Side-chain substitutions in a minibinder designed against a methyltransferase

The starting design was a 93-residue helical minibinder, modelled against a methyltransferase with its second and third helices forming most of the interface. All structures and binding effects described here were computed and would need experimental confirmation.

Target sequence: MKILDACCGSRMFWFDRTNKNVTFMDNRELETELCDGRQLVVKPDIVADFRDMPFEDNSFHLVVFDPPHLLKAGDKSWLAKKYGKLDSVTWQEDIAKGFSECMRALKPNGTLIFKWNEEQIKLSEILKVIDYEPLFGNKRAKTHWLVFAKE

Starting design: GETEEERKERLKEIIREFMRKYREALENGASREEIQEIWHDFVDDLVDGDYMGVLIELDAFFQSLPESRDIIKVLINHPEEILALLEEIIARQ

Binder helix 2 lay against target D36, R38 and W78, and the following loop reached target N117 and T143. Helix 3 ran along target S77, W78 and L79 and also met H69, L70 and Y83, while helix 4 touched target C35 and D36. Each round tested one binder substitution against the reference, the best design up to that point.

Next to the starting design, the M52W variant was predicted to bind better. In helix 3, methionine had rested against target H69, Y83, N117 and E119. Tryptophan kept these contacts and added L70, suggesting that its broad ring filled this partly aromatic site more completely. The variant became the reference.

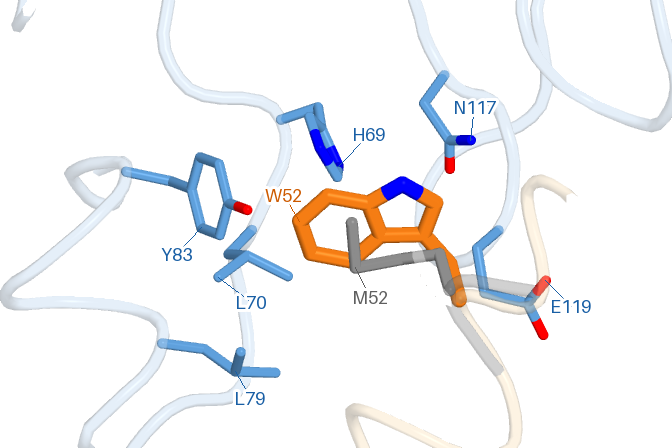
M52W near target H69, L70, L79, Y83, N117 and E119, with the old side chain in gray, the new one in orange and target residues in blue. Only one of the repeated predictions is pictured each time, with dashes for its possible hydrogen bonds; some don't hold up in repeat predictions, and the text doesn't count them.

The D59Q variant, also altered in helix 3, was judged far worse in computed binding. Aspartate had hydrogen-bonded to target S77 and the backbone of W78. The longer, neutral glutamine bonded to W78 but lost the S77 bond, and binder W39 lost its bond to target D36 and its contact with W78. A short carboxylate probably suited this loop-to-helix junction of the target.

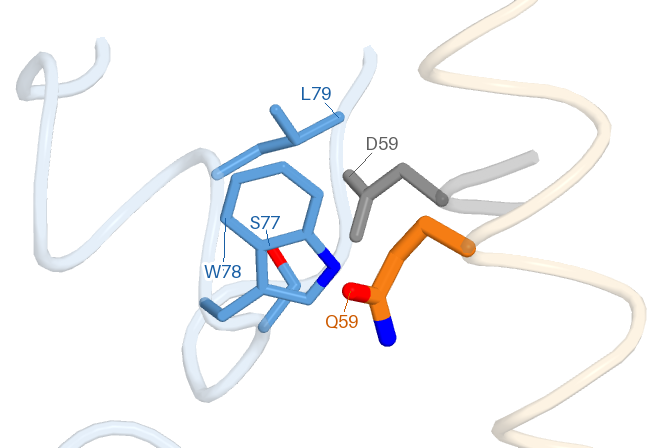
D59Q beside target S77, W78 and L79.

With W52N, the binder likely ranked below the reference in affinity. Asparagine only grazed target H69, N117 and E119 and no longer reached L70 or Y83. Taken with methionine and tryptophan, this suggested that the site favored a large, mostly nonpolar side chain.

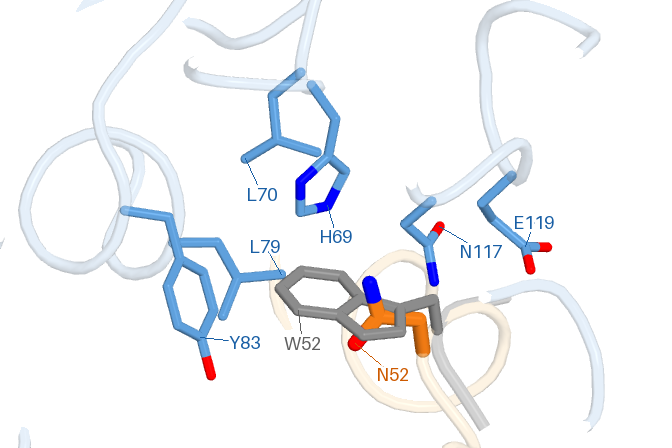
W52N among target H69, L70, L79, Y83, N117 and E119.

I71V, in helix 4, appeared to hurt predicted binding. Valine preserved the backbone hydrogen bond to target C35 but, one carbon smaller, fell short of target W78. Binder W39 and F62 also lost contact with that ring, so isoleucine may have supported a hydrophobic cluster around it.

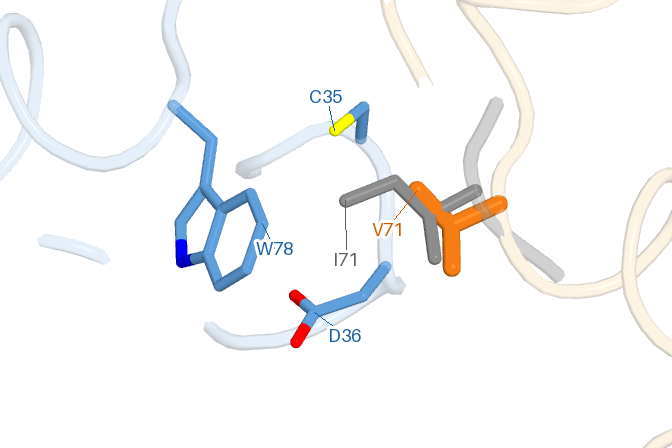
I71V beside target C35, D36 and W78.

R20E gave a binder expected to hold the target about as tightly as the reference. Neither residue at this helix 1 position made a lasting target contact, which probably explained the tolerance of a charge reversal. The substitution was not retained.

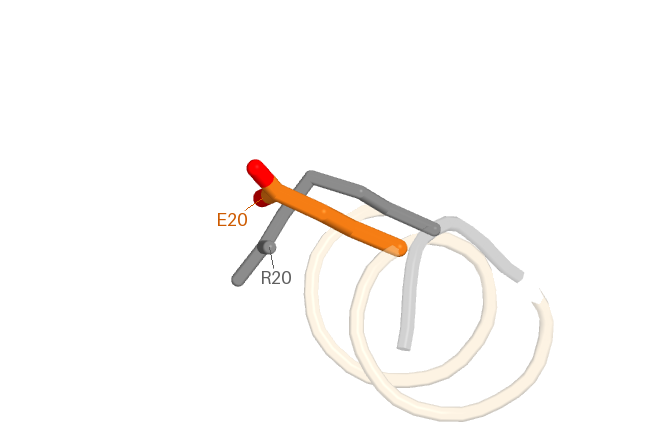
R20E, with no target residue close enough to be drawn.

Introduced into the reference, D59T severely impaired predicted binding. The variant could not be placed reliably on the target, so its contacts were unknown. Threonine is short and polar but uncharged, and presumably could not reproduce the carboxylate's bonds to target S77 and W78.

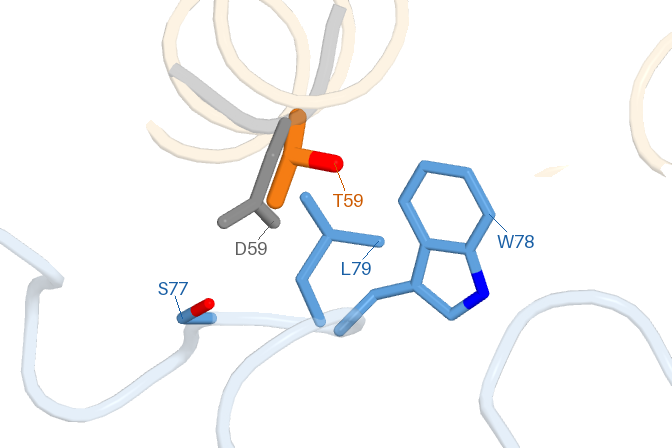
D59T, overlaid on the earlier design's pose, beside target S77, W78 and L79.

Compared with the reference, the D70L variant was modelled as binding less well. Both side chains, in the loop before helix 4, merely brushed target C35, so direct contacts did not explain the result. The effect may have been indirect, since hydrogen bonds from binder W39 to target D36 and from the binder H40 backbone to target R38 disappeared.

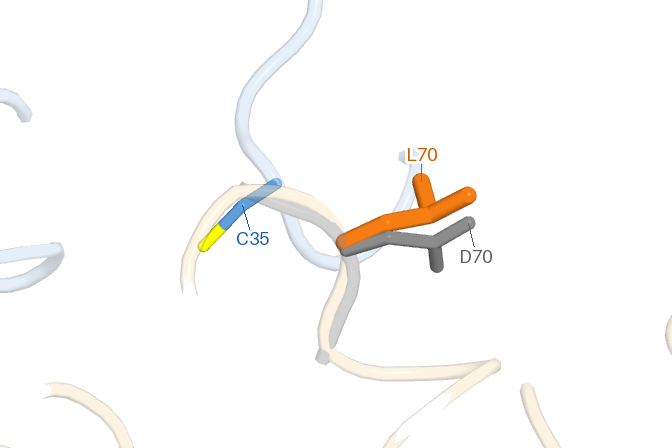
D70L near target C35.

The computed binding of the H40D variant, altered in helix 2, was judged roughly equivalent. Histidine had hydrogen-bonded to the target D36 backbone and, through its own backbone, to target R38. Aspartate gave up those bonds but formed a salt bridge with R38, which plausibly compensated. The reference kept H40.

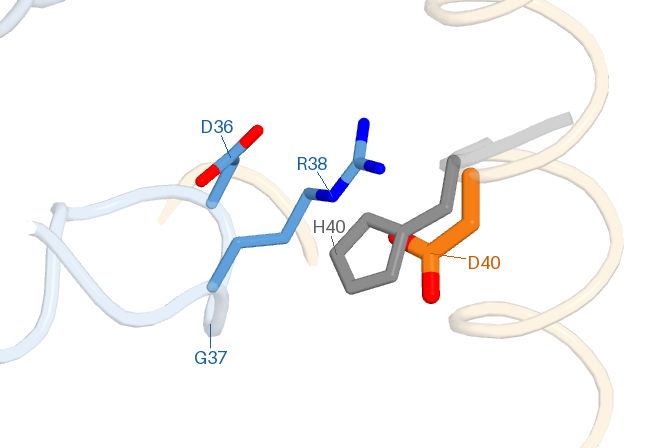
H40D beside target D36, G37 and R38.

With H40V, predicted affinity ranked far below the reference. Valine still touched target R38 but offered neither histidine's hydrogen bonds nor aspartate's salt bridge, and binder W39 and F62 lost contact with target W78. The position appeared to need a polar partner for the target, although valine's poor fit to helices may have contributed.

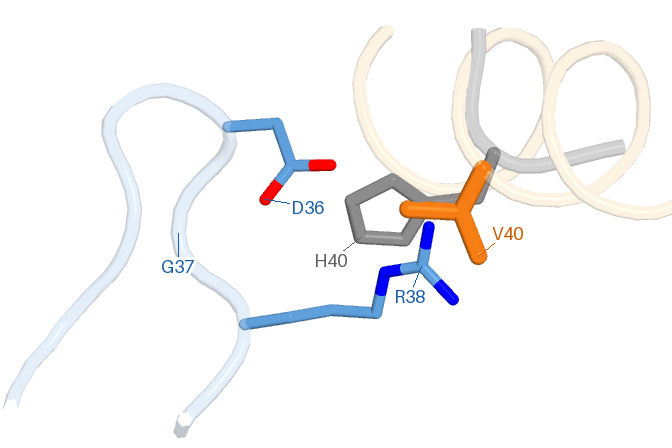
H40V beside target D36, G37 and R38.

R69Q seemed to help binding in the prediction. Arginine, in the loop before helix 4, had made only glancing contact with target C35, whereas glutamine settled against target K76. A neutral side chain could presumably approach that lysine without charge repulsion. R69Q joined M52W in the reference.

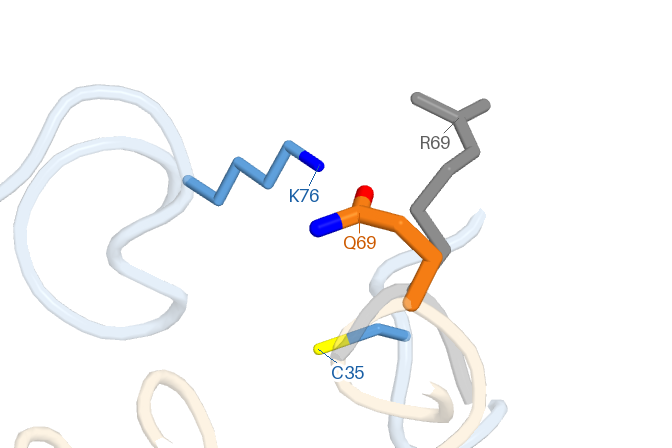
R69Q near target C35 and K76.

D50Q yielded a predicted looser binder than the new reference. From the loop between helices 2 and 3, aspartate had hydrogen-bonded to target N117 and T143 and to the backbone of K142 and T143. Glutamine engaged only T143, suggesting that this network depended on a compact, charged acceptor.

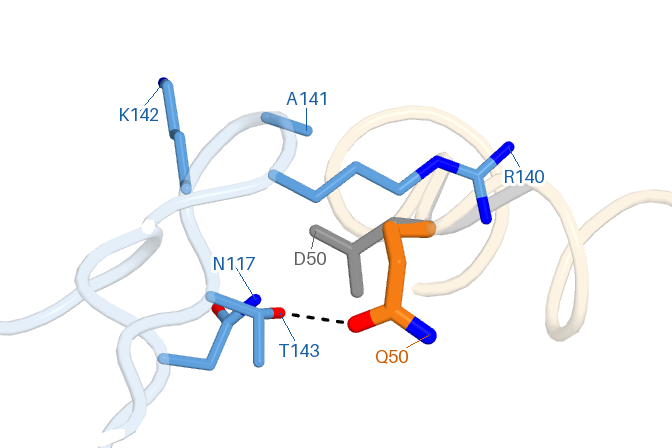
D50Q near target N117, R140, A141, K142 and T143.

Placed in the reference, D59F sharply weakened modelled binding. Phenylalanine lay against target W78 and L79 but could not supply the hydrogen bonds to S77 and W78, and the binder shifted on the target. As with glutamine and threonine, the loss of aspartate's polar anchoring was the likely cause.

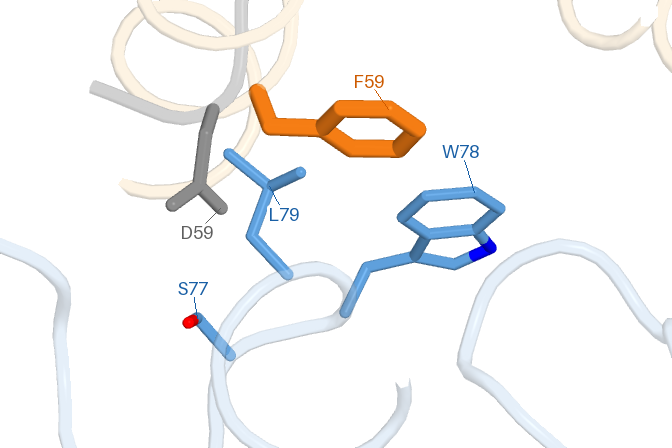
D59F beside target S77, W78 and L79.

Relative to the reference, the Q36L variant was predicted to bind worse. This helix 2 residue exchanged contact with target G37 for contact with target D36, while binder W39 lost its hold on target D36 and W78. A nonpolar group beside the target's aspartate may have disturbed the neighboring tryptophan.

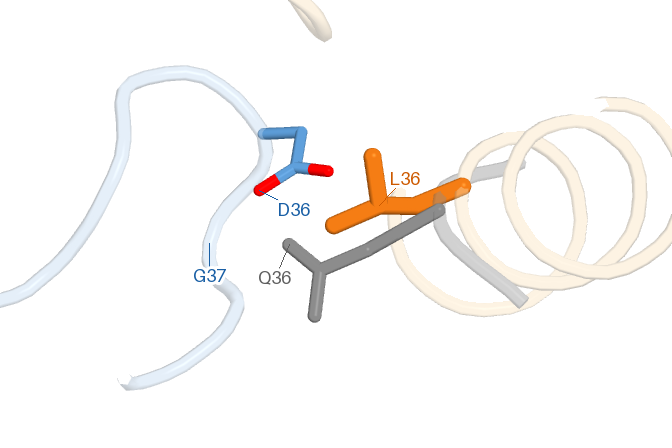
Binder Q36L beside target D36 and G37.

The D44E variant was assessed as worse in computed binding. Aspartate in helix 2 had formed a salt bridge with target R38, but glutamate made no persistent target contact, and the binder H40 backbone lost its bond to R38. Since the charge was unchanged, the extra methylene probably misplaced the carboxylate.

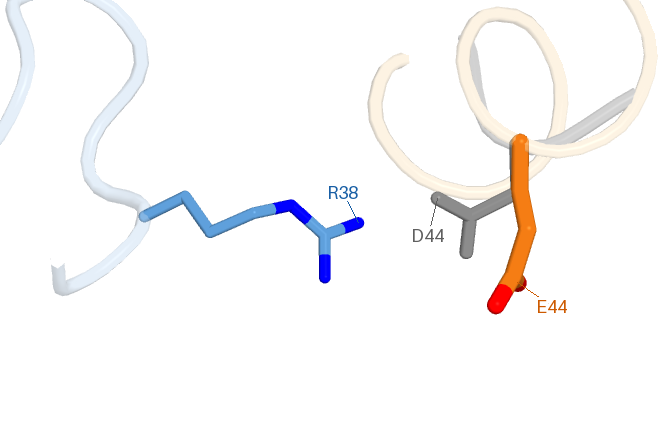
D44E beside target R38.

With L55D, in helix 3, the binder was expected to rank well below the reference in affinity. Both residues touched target L79, but aspartate put a charge against that hydrocarbon side chain, probably at a high cost in desolvation. Binder W39 also lost its bond to target D36 and its contact with W78.

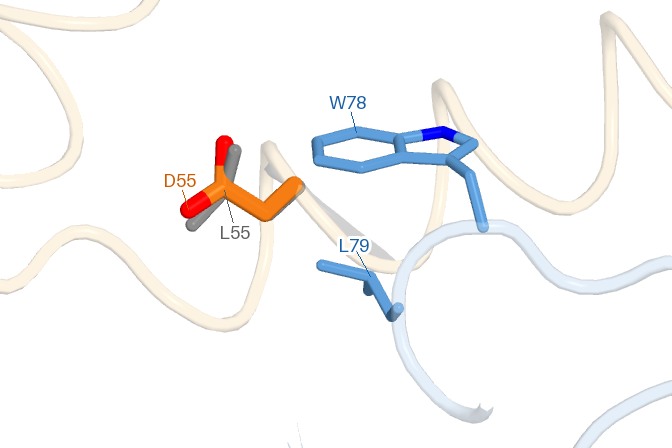
L55D beside target W78 and L79.

Q63R appeared to hurt predicted binding greatly. Glutamine in helix 3 had lain against target K76 and S77 and hydrogen-bonded to the S77 backbone. Arginine kept only the S77 contact, and binder F62 lost target W78. Its length and positive charge were probably ill suited to a spot beside the target's lysine.

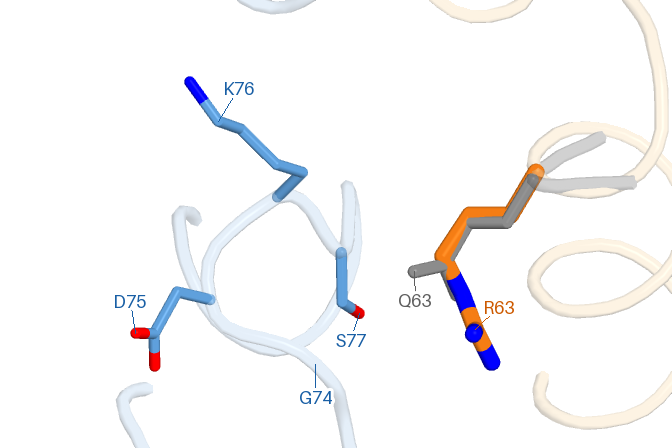
Q63R near target G74, D75, K76 and S77.

The best design overall carried M52W and R69Q and was predicted to bind far better than the starting design.

Final design: GETEEERKERLKEIIREFMRKYREALENGASREEIQEIWHDFVDDLVDGDYWGVLIELDAFFQSLPESQDIIKVLINHPEEILALLEEIIARQ

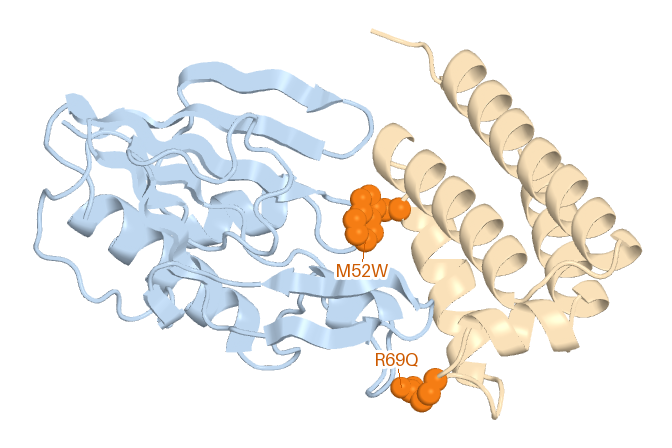
The final complex, with the target in pale blue, the binder in pale orange and side chains that differ from the start as orange spheres.

For this target, the predictions favored a hydrophobic center surrounded by closely fitted polar contacts. A large aromatic residue at binder position 52 suited the site around target H69, L70 and Y83, and leucine at binder position 55 suited target L79. Binder W39, V43, F62 and I71 enclosed target W78, and many variants with weaker predicted binding lost part of that cluster. Aspartate was preferred at binder position 59 for target S77 and W78, at 50 for target N117 and T143, and at 44 for target R38. Binder position 40 accepted histidine or aspartate, and glutamine was favored at binder positions 36, 63 and 69.

The predictions argued against lengthening these aspartates, shrinking binder residues 52 or 71, placing a charge against target L79, or putting arginine near target K76. They also disfavored the aliphatic replacements tested at binder positions 36, 40 and 70, even though the last hardly met the target.